# Mutating a nanobody against a BrnT family toxin

The target, a bacterial BrnT family toxin: MNLIYNGFEWDKGNTDKSFLKHGVSCEEAEQIFGLDPFIFEDSKHSTLQEKRFIALGETISAKLLFIAFTLRKNLLRIISARPMSQKERTWHENQRKKESF

The starting nanobody (VHH): EVQLQASGGGFVQPGGSLRLSCAASGSGGFILYVGWFRQAPGKEREFVSAINVFLDGISYYADSVKGRFTISRDNSKNTVYLQMNSLRAEDTATYYCAPALSRSRVGEYDYWGQGTQVTVSS

The target site combined hydrophobic side chains, including Y5, F8, F33, I39, F53, F69, L71 and L76, with a loop carrying acidic D36 and a tail bearing E99 and F101. Numbering is sequential along each chain and follows no antibody scheme. All structures and outcomes were computed; none was measured.

Each candidate was built from, and compared with, the best design so far: the incumbent.

## F54→L + D56→G + I58→V

Against the target, this CDR2 variant was predicted to perform better than the start, which had no reliable binding pose, and it became the incumbent. Binder L54 nestled against target Y5, G7, F8, F33 and L76, a greasy patch suited to leucine. Binder G56 and V58 made no persistent contact, though either could have helped by reshaping the loop.

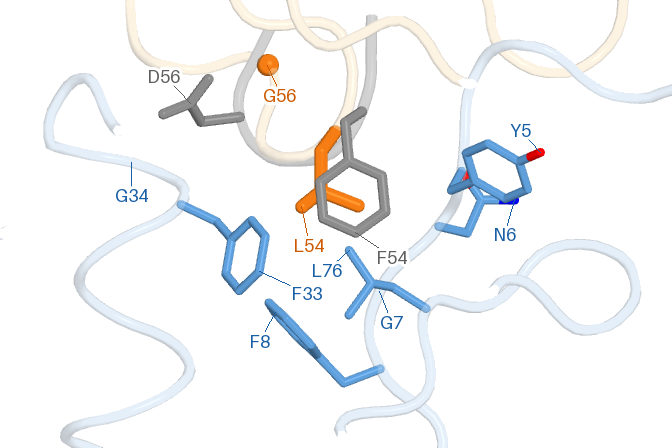
F54→L and D56→G with target Y5, F8, F33 and L76, showing old side chains in gray, new ones in orange and target residues in blue. These views use one predicted model apiece and draw its polar contacts as dashes; the text follows the consensus of the predictions, so the two can differ.

## Y33→L + S102→T + R103→I

Modelling suggested far poorer binding, with no dependable pose. In the incumbent, binder R103 lay against target D36, while binder Y33 and S102 grazed target D36 and P37, respectively. Isoleucine removed a positive charge beside an acid, a plausible cost that was not tested alone.

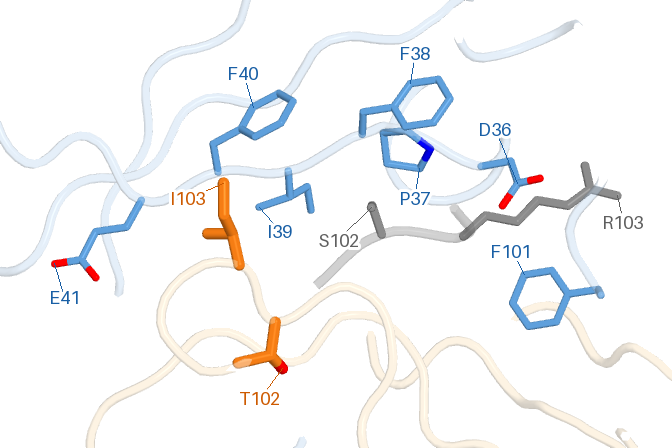
R103→I and S102→T with target D36, P37, F38 and I39.

## G28→Y + F30→G + S104→D

The predicted effect on binding was strongly unfavorable, and no convincing complex emerged. Binder F30, in CDR1, had packed against target Y5, I39, F53, F69, L71 and L76, whereas binder G28 and S104 made only glancing contacts. Glycine has no side chain to fill that hydrophobic pocket, making the missing ring the likeliest cause.

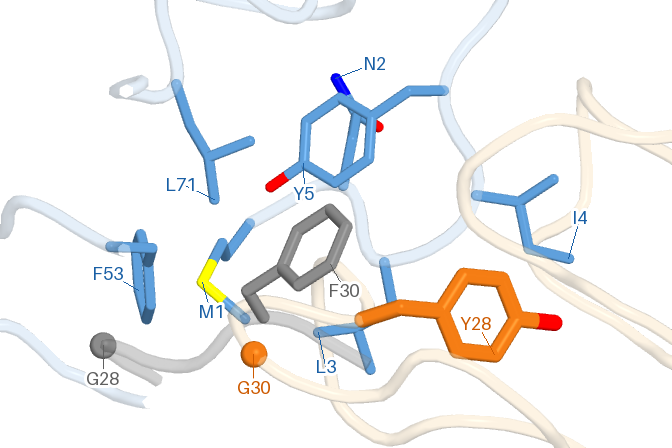
F30→G and G28→Y with target M1, Y5, F53 and L71.

## G26→V + V53→T + L54→D

Here the mutations sharply lowered predicted binding and left the pose uncertain. Binder G26 had brushed target M1, binder V53 had rested on target I4, and binder L54 had occupied the patch around target F8. Burying aspartate there would strip water from a charge without compensation, and threonine's hydroxyl may have added to the mismatch.

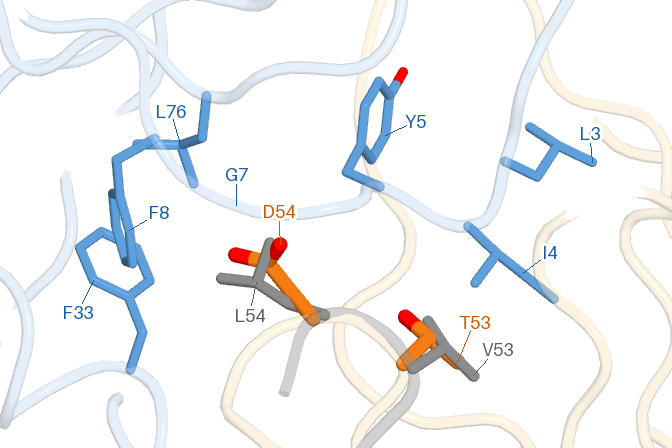
L54→D and V53→T with target I4, Y5, F8, F33 and L76.

## R103→L + S104→L + R105→I

What these mutations did to modelled binding was weaken it greatly, leaving no trustworthy pose. Binder R103 had leaned on target D36, with binder S104 and R105 skimming target F38 and I39. An oily CDR3 stretch perhaps suited this partly acidic surface poorly, despite those hydrophobic neighbors.

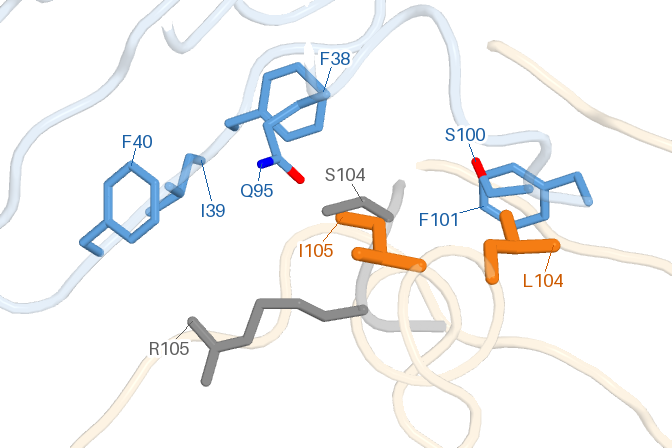
R105→I and S104→L with target F38, I39 and F40.

## G28→Y + Y33→R + R105→M

This variant was predicted to perform far worse than the incumbent and could not be placed reliably. The original residues had only grazed target M1, D36 and I39, respectively, so the contacts did not explain the size of the loss.

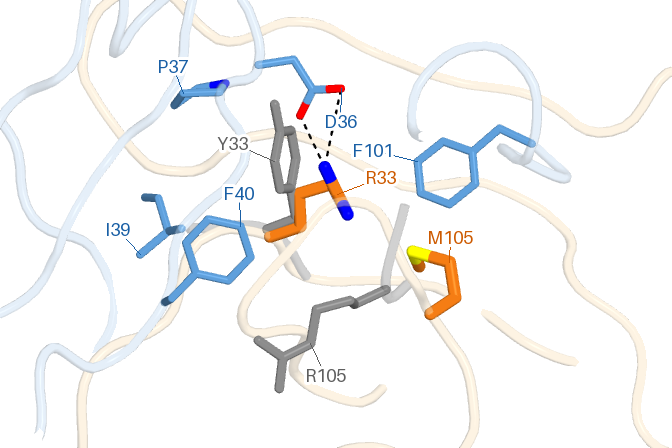
Y33→R and R105→M with target D36, P37 and I39.

## Y33→W + L55→P + S102→D

The calculations suggested better binding, and this candidate became the incumbent. Where binder S102 had brushed target P37, D102 packed against target F38 and I39 and hydrogen-bonded to the I39 backbone. Binder P55 traded leucine's faint contacts for packing on target N6, while W33 lightly touched target L35 and D36.

Elsewhere, binder N52 gained contact with target G34 and a hydrogen bond to the target L35 backbone, and binder R103 formed a salt bridge with target E99. Binder R73 lost its hydrogen bond to the target Y5 backbone. The benefit may thus have been spread across the loops.

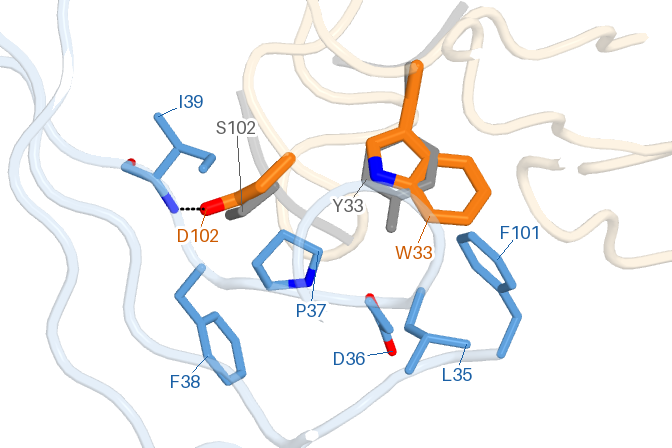
S102→D and Y33→W with target L35, D36, F38 and I39.

## G28→V + G29→R + L54→F

The computed effect on binding was roughly neutral, so the incumbent stayed. Binder V28 settled against target M1, and R29 only grazed target N2 and Y5. Binder F54 kept leucine's contacts with target Y5, F33 and L76 and added G7 and F8, suggesting that this patch could accept either hydrophobic side chain.

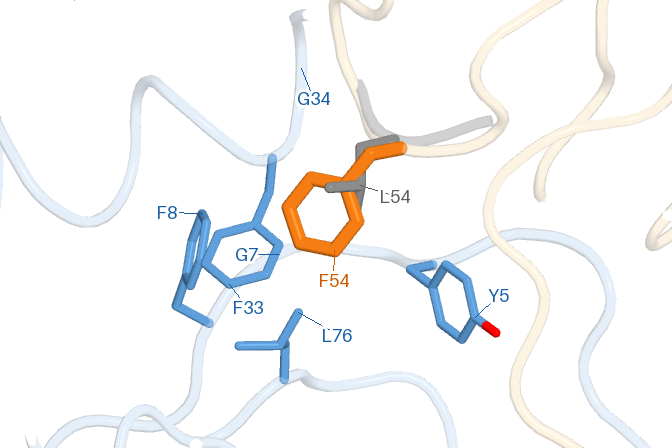
L54→F with target Y5, G7, F8, F33 and L76.

## I31→V + P55→L + V58→I

Here predicted binding fell steeply, and no credible pose remained. Binder P55 had packed against target N6, while binder I31 had brushed target L3 and Y5, and binder V58 target G34 and L35. Losing proline's rigidity or crowding position 58 might have disturbed CDR2, but these modest contacts did not settle the cause.

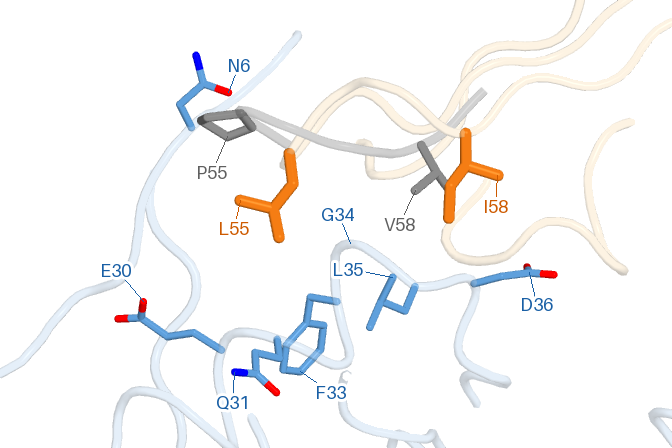
P55→L and V58→I with target N6, G34 and L35.

## V106→L + G107→R + E108→Q

What this CDR3 trio did to predicted binding was strengthen it, and it became the incumbent. Contact with target F101 passed from binder V106 to R107, whose long, flat-ended side chain suits an aromatic ring. Binder L106 and Q108 made no lasting contact, while binder W33 now packed against target D36. The more positive charge may also have complemented the site's acids, though no mutation was isolated.

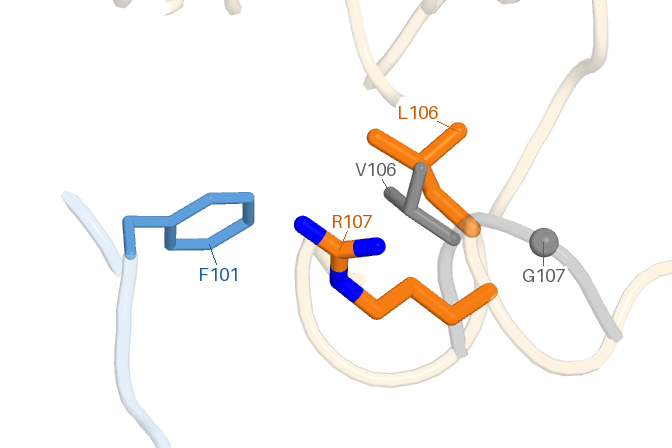
G107→R and V106→L with target F101.

## S27→D + G57→L + R103→Y

Against the target, this variant performed far worse in the predictions, with no reliable pose. Binder R103 had formed salt bridges with target D36 and E99 and packed against target F101, despite the like charge of target R96 nearby. Tyrosine cannot replace those ion pairs, which probably mattered. Binder G57 had only skimmed target G34, and binder S27 had no regular partner.

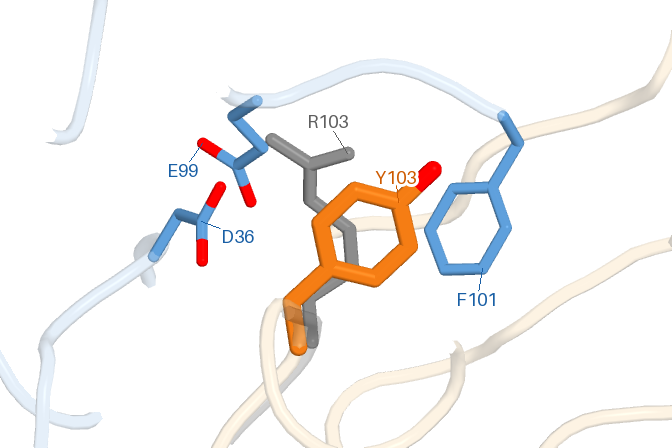
R103→Y with target D36, E99 and F101.

## W33→Y + L54→F + D102→S

Modelling these reversions suggested much poorer binding. Binder Y33 hydrogen-bonded to target D36 and met target F101, and binder F54 kept leucine's partners. Binder S102, however, lost aspartate's hold on target F38 and the I39 backbone, while binder N52 and V58 lost hydrogen bonds to target L35 and G34. Position 102 was therefore the leading suspect.

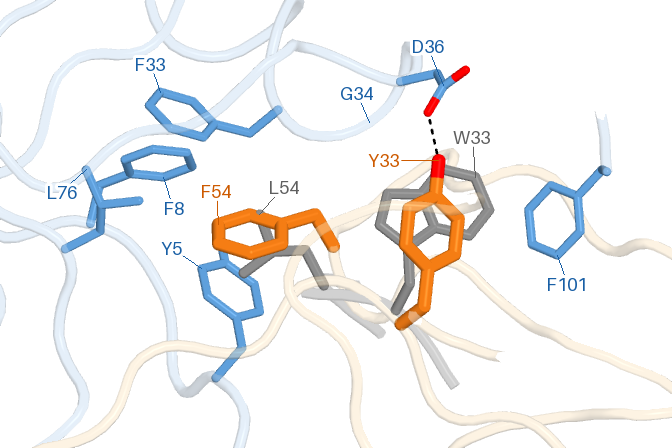
L54→F and W33→Y with target Y5, F8, F33, D36 and F101.

## W33→Y + N52→R + R107→D

The expected effect on binding was heavily unfavorable. Binder R52 gained a salt bridge with target D36 but lacked asparagine's hydrogen bond to the target L35 backbone. Binder Y33 merely grazed target P37, and binder D107 let go of target F101. The pose shifted, and binder F30 lost target I39, F69 and L76, apparently more than a new ion pair could repay.

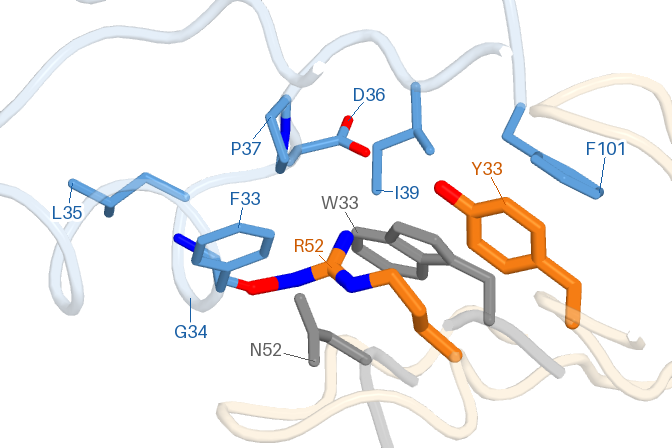
N52→R and W33→Y with target F33, L35, D36 and P37.

## P55→L + V58→I + D102→S

Here the mutations greatly lowered computed binding. Binder L55 lost target N6, and binder I58 still met target L35 but lacked valine's backbone-to-backbone hydrogen bond with target G34. Binder S102 only brushed target P37 and I39. Binder F30 and L32 also lost packing, suggesting a loosening that reached CDR1.

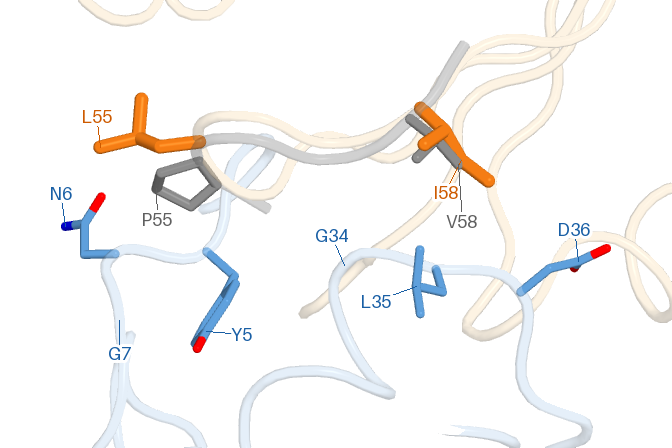
V58→I and P55→L with target N6, G34 and L35.

## G57→D + V58→I + D102→N

What these mutations did to predicted binding was weaken it severely. Binder N102 kept the hydrogen bond to the target I39 backbone but left target F38, and binder D57 found no stable partner. Binder I58 packed along target G34, L35 and D36 without valine's backbone hydrogen bond. Despite further CDR2 contacts, binder F30 lost target I39, F69 and L76, possibly the greater cost.

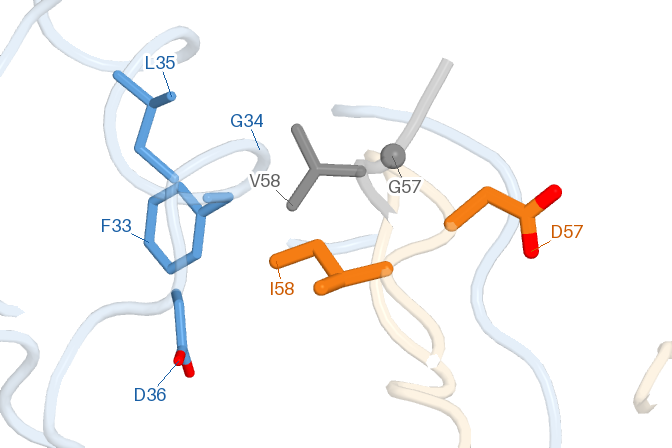
V58→I and G57→D with target G34, L35 and D36.

## G26→Y + W33→V + R103→Y

This variant was predicted to perform far worse than the incumbent, and its pose was unresolved. Binder G26 had only grazed target L3, but binder W33 and R103 had both covered target D36. Shrinking one and neutralizing the other probably undid that packing and the salt bridges to target D36 and E99.

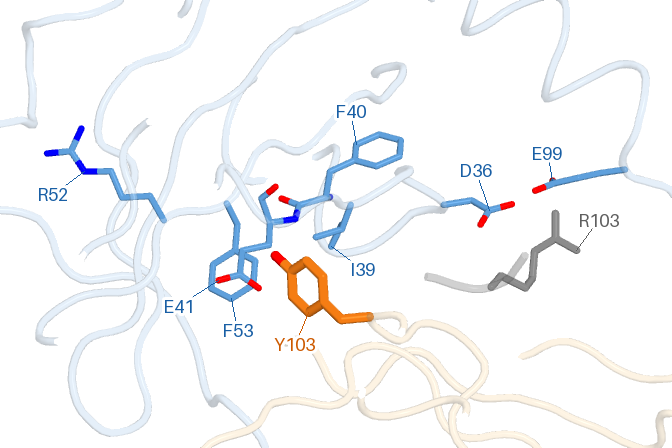
R103→Y with target D36, I39 and E99.

## The final design

The best design overall was the incumbent established by V106→L + G107→R + E108→Q: EVQLQASGGGFVQPGGSLRLSCAASGSGGFILWVGWFRQAPGKEREFVSAINVLPGGVSYYADSVKGRFTISRDNSKNTVYLQMNSLRAEDTATYYCAPALDRSRLRQYDYWGQGTQVTVSS

It also carried F54→L + D56→G + I58→V and Y33→W + L55→P + S102→D. Its predicted binding was far better than the start's, with moderate confidence in the modelled interface.

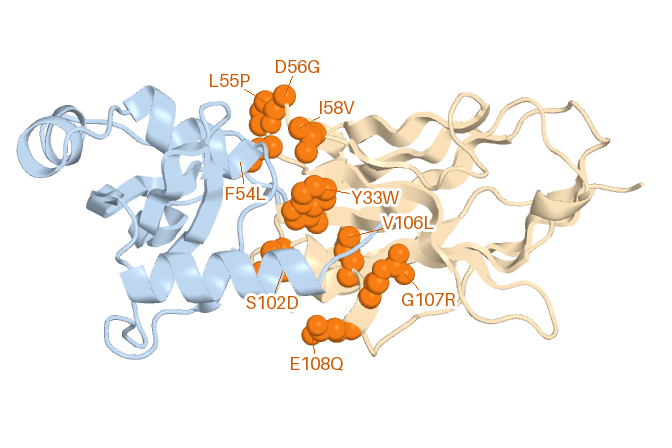
The whole final complex, with the target pale blue, the binder pale orange and side chains differing from the start as orange spheres.

## What this target wants from a binder

The predictions favored hydrophobic anchors: binder F30 in the pocket lined by target I39, F53, F69 and L71, and leucine, or possibly phenylalanine, at binder position 54 against target Y5, F8 and F33.

They also favored hydrogen bonds to the target backbone, from binder N52 to target F33 and L35, binder V58 to target G34, and binder D102 and R105 to target I39. Binder framework residue N78 similarly held the target's N-terminus. Positively charged binder R103 bridged target D36 and E99, while binder W33, P55 and R107 packed against target D36, N6 and F101, respectively.

The predictions disfavored candidates that removed the binder's F30 ring, put an acid at 54, replaced R103 or D102, or restored isoleucine at 58. Because mutations always came in groups, each preference remained an inference. New contacts elsewhere did not rescue candidates in which binder F30 lost much of its packing.